Mutating a nanobody against an InsJ-like helix-turn-helix protein

The target was the insertion element IS150 protein InsJ-like helix-turn-helix domain-containing protein from Bacillales.

Target sequence: MGRKQTYSVEIKLQAVELYLSGEMGRYRRVAGKFNVDASQIVRWVRAYKQEGIDGLKEKRGLVGRKPKNPSDQEKIKRLEAEVAYLKKLLEAEKER

Starting nanobody, numbered sequentially along the chain: QVQLVESGGGLVQPGGSLRLSCAASGFTSVINYMGWYRQAPGKQRELVARFTLLGTTTYADSVKGRFTISGDNAKNTVYLQMNSLKPEDTAVYYCNARADDDDDPDAYYDYWGQGTQVTVSS

The two are predicted to dock like this:
Amino acid sequence: MGRKQTYSVEIKLQAVELYLSGEMGRYRRVAGKFNVDASQIVRWVRAYKQEGIDGLKEKRGLVGRKPKNPSDQEKIKRLEAEVAYLKKLLEAEKER
Amino acid sequence: QVQLVESGGGLVQPGGSLRLSCAASGFTSVINYMGWYRQAPGKQRELVARFTLLGTTTYADSVKGRFTISGDNAKNTVYLQMNSLKPEDTAVYYCNARADDDDDPDAYYDYWGQGTQVTVSS
């Protein structure tokens, strides 16, 4: 029997970071480095753009979900910056 | 319309400092990264520094330790603090941004500002 393949948040984040940096090229080159399909990189990048690091975590449902961080204030600051950035891009989108 | 507007260039003596700014507007897609390239006369355009959506920074070896890229998400602006400037830093500095096409995963857009001149004269 085959087993379900799962990827750690750290691996997904490394792939997203490599893609967003522009240093490795497009989805297929990045997918090759991580030995996954290019569609997987596309999904991880989209999830990160919509939900930040939470988009890369395995979904466990709303019940029982508890964020854990060693420095909540630092993570809150980072997340607030990401939300502000995305809100500005969404406001620009309304002008289409 | 997408616009990248640079400011902060000028003439400075060796050892001096300048701070470049690039304000972005009109984007309809999430920006993958913003950054600075430079081009001196007779040379190819080269990466100076890059700042990604994740907050990761990358620097050319020639500017490491002297230049700092940072972002202000509230203003949709990226900055380049340039310290300990040398004559070889003389160039036109271009703001750059890359965004994916939301409708076509095989397509992306590179955007460039008009450039700002930095001159370091001995």

All structures and outcomes here are model predictions, and none has been checked by experiment.

We began in the binder's CDR2 with p.Leu54Met. Leu54 lay against the target's Leu13, Val16, Glu17, Leu20 and Tyr48, a mostly hydrophobic patch. The mutation was computed to be favorable and gave us a new running best. Methionine reached the same residues in a shifted pose, perhaps because its flexible, nonpolar chain settled more easily among them.

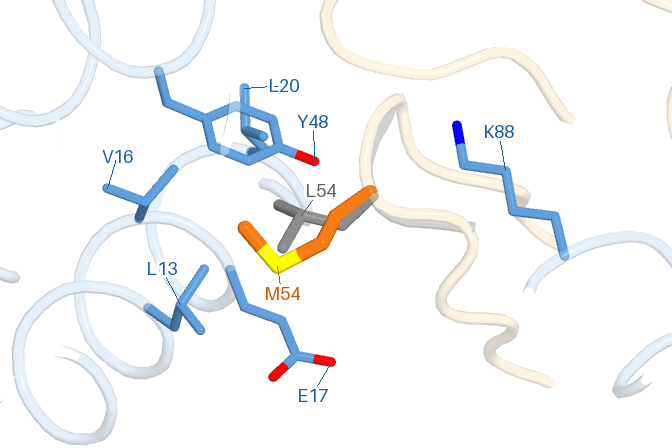
Binder p.Leu54Met, with the old side chain gray, the new one orange, and target residues including Leu13, Val16, Glu17, Leu20 and Tyr48 blue. Only one of the repeated predictions is pictured each time, with dashes for its possible hydrogen bonds; the text follows the consensus of the predictions, so the two can differ.

Next came p.Asn32Val in CDR1, where the asparagine touched target Leu20 and hydrogen-bonded to Lys49. This was computed to be strongly unfavorable. No reliable pose emerged, but valine's side chain cannot make that hydrogen bond, which may have been part of the cost.

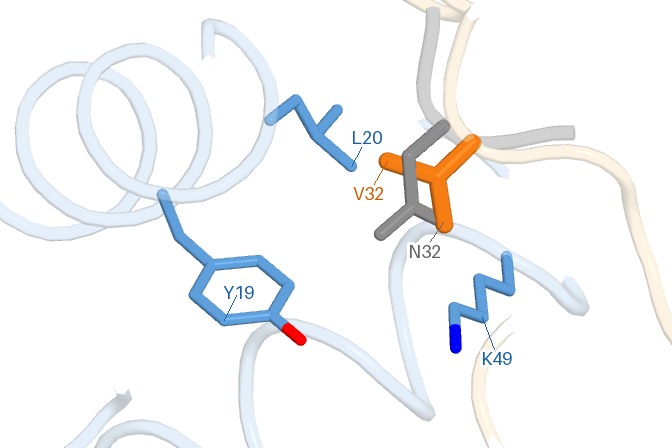
Binder p.Asn32Val with target Tyr19, Leu20 and Lys49.

Round three paired p.Tyr33Ile with p.Asp100Glu. Tyr33 rested on target Ser21, while Asp100, in CDR3, packed against and hydrogen-bonded to Tyr19 and formed salt bridges with Arg26 and Lys49. Together they were computed to be highly unfavorable, and the model could not place the binder with confidence. A longer acid might have disturbed that polar network, but the lost aromatic ring could equally have been responsible.

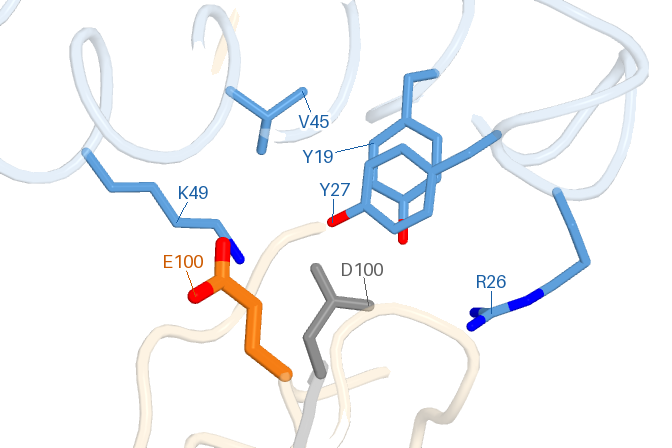
Binder p.Asp100Glu with target Tyr19, Arg26 and Lys49.

With p.Asn32Phe, we returned to the asparagine beside target Leu20 and Lys49. The computed effect was very unfavorable, with no dependable pose. A bulky ring may have crowded a spot suited to a small polar group.

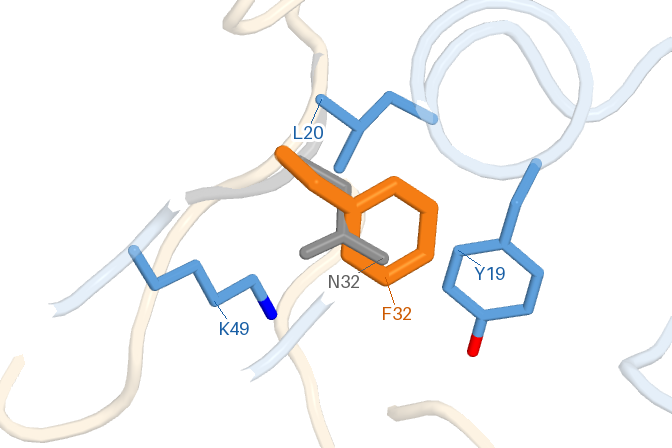
Binder p.Asn32Phe with target Tyr19, Leu20 and Lys49.

Round five tried p.Leu53Phe, at a CDR2 leucine that leaned on target Leu20 and Tyr48. It was computed to be unfavorable. Phenylalanine kept both neighbors and also reached Lys49, so the contacts alone did not explain the setback.

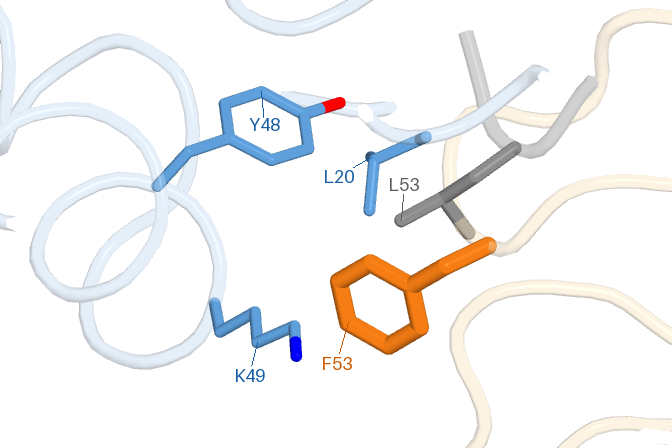
Binder p.Leu53Phe with target Leu20, Tyr48 and Lys49.

Then p.Met54Gln replaced the methionine covering target Leu13, Val16, Glu17, Leu20 and Tyr48. The result was computed to be sharply unfavorable, and the binder's placement became uncertain. Glutamine is about as long as methionine, so the likely problem was a polar amide on a greasy surface.

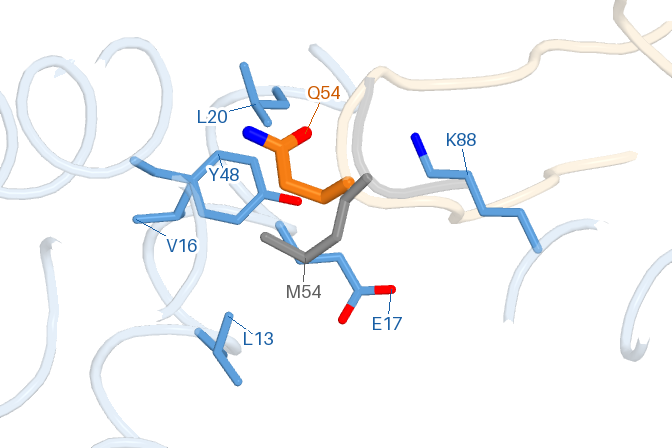
Binder p.Met54Gln with target Leu13, Val16, Glu17, Leu20 and Tyr48.

Further along CDR2, p.Thr56Ile changed a threonine that both touched and hydrogen-bonded to target Glu17. This one was computed to be favorable, and it joined Met54 in the running best. Isoleucine gave up the hydrogen bond but stayed against Glu17, and as the pose moved, binder Thr52 reached that glutamate too. Extra nonpolar packing probably outweighed the lost bond.

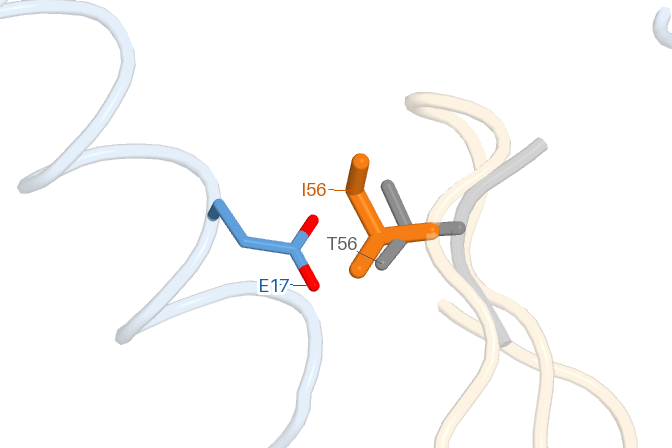
Binder p.Thr56Ile with target Glu17.

Round eight combined p.Met54Val and p.Ala107Val. By then Met54 contacted target Leu13, Val16, Glu17 and Tyr48, while Ala107, in CDR3, only grazed Arg26. The pair was computed to be favorable, and both were carried forward. Val54 lost Val16 but kept the rest, and Val107 still just brushed Arg26. In the altered pose, binder Leu53 met target Lys49 and binder Pro105 met target Val42. That reseating may have helped, though neither mutation could be credited alone.

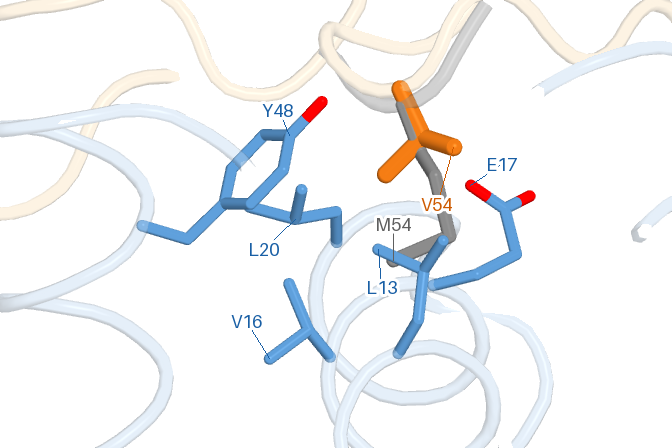
Binder p.Met54Val with target Leu13, Val16, Glu17, Leu20 and Tyr48.

At the base of CDR3, p.Arg98Ile removed an arginine that made only glancing contact with target Gly22. It was computed to be strongly unfavorable, leaving no trustworthy pose. So slight a contact could not account for this; the arginine may have been supporting the binder's own loop.

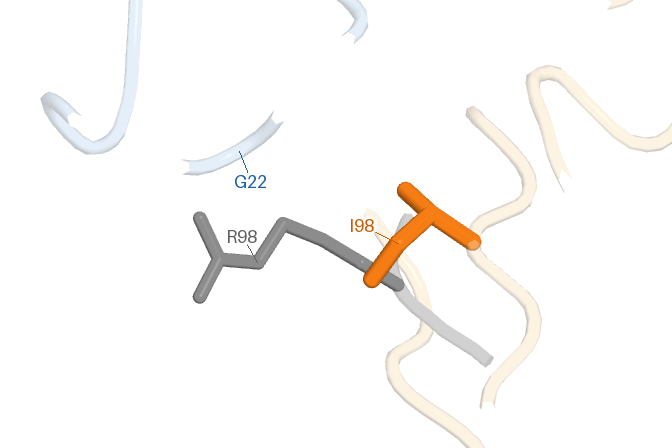
Binder p.Arg98Ile with target Gly22.

Round ten, p.Asn32Asp, put a charge on the residue that touched target Leu20 and hydrogen-bonded to Lys49. The computed outcome was highly unfavorable. Aspartate kept Leu20 and even formed a salt bridge with Lys49, but the pose shifted: binder Thr52 gained contact with target Leu20, and binder Asp106 lost a salt bridge to target Arg28. One possible reason was the cost of partly burying a charge so near Asp100, which already paired with that lysine.

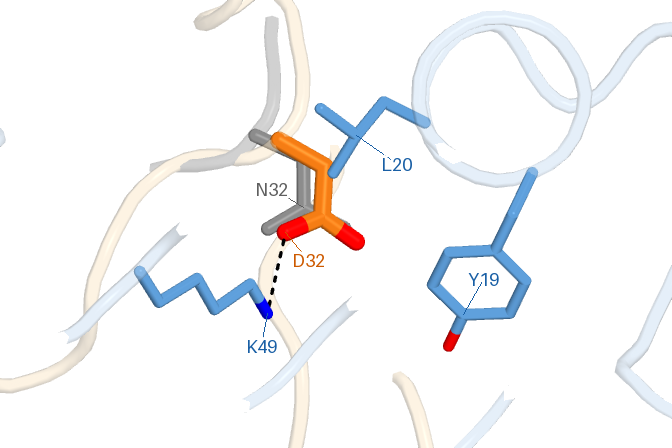
Binder p.Asn32Asp with target Tyr19, Leu20 and Lys49.

We then saw p.Asn32Val on the updated running best, where Asn32 still contacted target Leu20 and Lys49. Again it was computed to be very unfavorable, with no convincing pose. The intervening mutations had apparently not eased the need for asparagine.

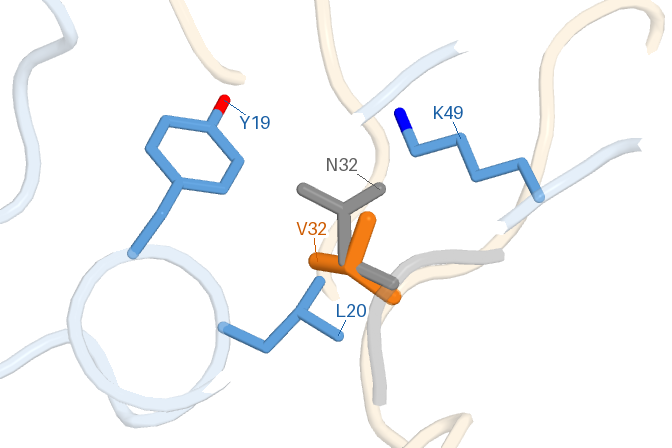
Binder p.Asn32Val with target Tyr19, Leu20 and Lys49.

In CDR3, p.Pro105Val changed a proline that lay against target Tyr27 and Val42 and hydrogen-bonded through its backbone to Arg26. Computed to be favorable, it entered the running best. Valine preserved those contacts, although in the shifted pose binder Arg50 no longer packed against target Ser21, and the bridge from binder Asp106 to target Arg28 was lost. The contacts offered no clear reason for the gain, but removing proline's ring may have let the loop relax.

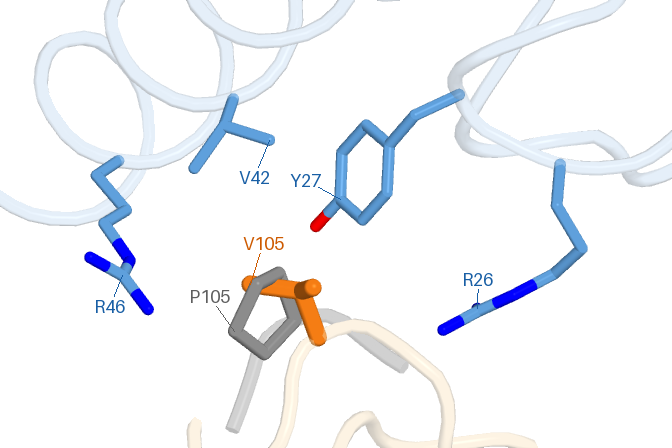
Binder p.Pro105Val with target Arg26, Tyr27, Val42 and Arg46.

Round thirteen introduced two acids, p.Asn32Glu and p.Tyr108Asp. Asn32 still engaged target Leu20 and Lys49, and Tyr108, in CDR3, lay against target Arg26. This combination was computed to be severely unfavorable, and no reliable complex was predicted. Putting acids near basic residues was evidently not enough. The earlier results made position 32 a suspect, but losing the tyrosine may also have mattered.

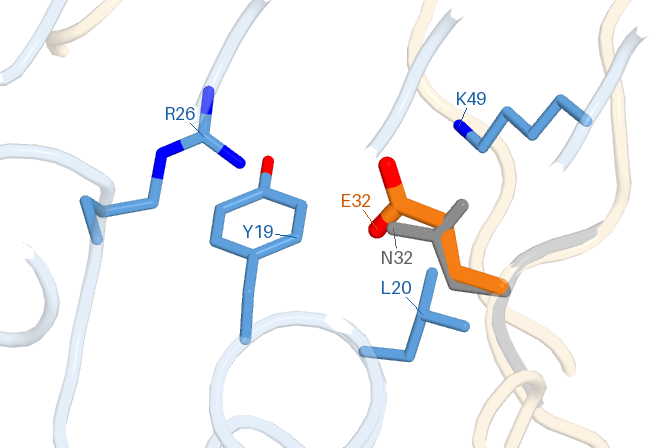
Binder p.Asn32Glu with target Tyr19, Leu20, Arg26 and Lys49.

Back in CDR2, p.Leu53Ile swapped in an isomer for the leucine touching target Leu20, Tyr48 and Lys49. Its computed effect was strongly unfavorable. Isoleucine kept Leu20 and Tyr48 but missed Lys49, and the pose moved, restoring the Asp106 salt bridge while pulling binder Ile56 away from target Leu90. Branching closer to the backbone probably fitted this site poorly.

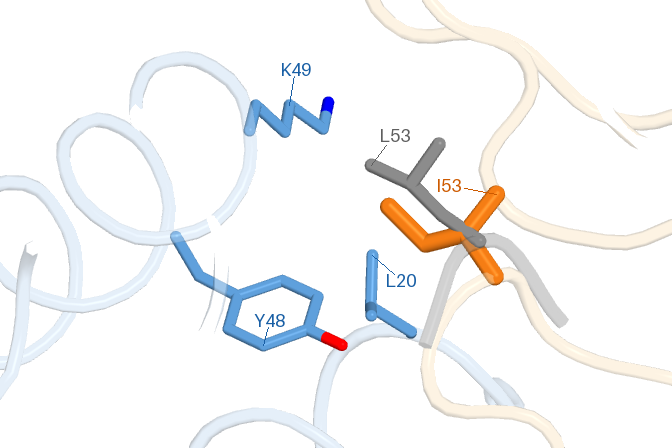
Binder p.Leu53Ile with target Leu20, Tyr48 and Lys49.

Next door, p.Val54Glu replaced the valine resting on target Leu13, Glu17 and Tyr48. It was computed to be highly unfavorable, and the pose could not be established. As with glutamine, a polar group probably suited the patch badly, and repulsion from Glu17 may have added to the penalty.

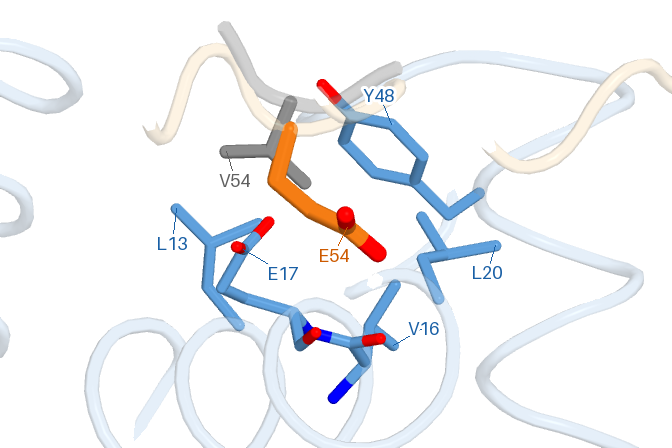
Binder p.Val54Glu with target Leu13, Val16, Glu17, Leu20 and Tyr48.

Round sixteen revisited p.Leu53Phe, with Leu53 now contacting target Lys49 as well as Leu20 and Tyr48. This time it was computed to be strongly unfavorable, and no credible pose remained. Taken with the isoleucine result, it suggested that the site needed leucine's shape as well as its hydrophobicity.

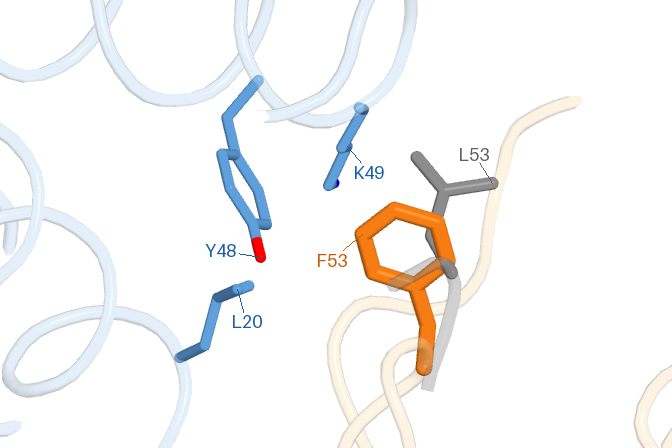
Binder p.Leu53Phe with target Leu20, Tyr48 and Lys49.

The best design overall was therefore the one from round twelve, carrying p.Leu54Val, p.Thr56Ile, p.Pro105Val and p.Ala107Val. It was computed to be far more favorable than the start, with a confidently predicted interface.

Final nanobody: QVQLVESGGGLVQPGGSLRLSCAASGFTSVINYMGWYRQAPGKQRELVARFTLVGITTYADSVKGRFTISGDNAKNTVYLQMNSLKPEDTAVYYCNARADDDDDVDVYYDYWGQGTQVTVSS

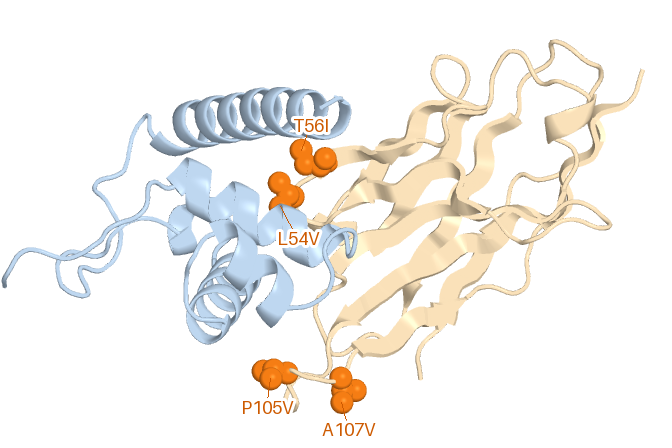
The final complex, with the target pale blue, the binder pale orange, and side chains that differ from the start as orange spheres.

So what did this target want from a binder? In CDR2, the predictions favored nonpolar side chains: leucine at 53 against target Leu20, Tyr48 and Lys49, valine or methionine at 54 against Leu13, Glu17 and Tyr48, and isoleucine at 56 against Glu17, Lys87 and Leu90. In CDR3 they favored valine at 105, against target Tyr27 and Val42, with its backbone bonded to Arg26.

They also favored keeping binder Asn32, a small neutral amide, on target Leu20 and Lys49, and keeping Arg98 despite its minimal contact. Binder Asp100 tied together target Tyr19, Arg26 and Lys49, while binder Tyr33 and Tyr108 covered target Ser21 and Arg26, although these binder residues were only ever mutated in pairs. The predictions argued against polar or charged side chains at 54, phenylalanine or isoleucine at 53, and nonpolar or acidic replacements at 32, even one that offered a new salt bridge.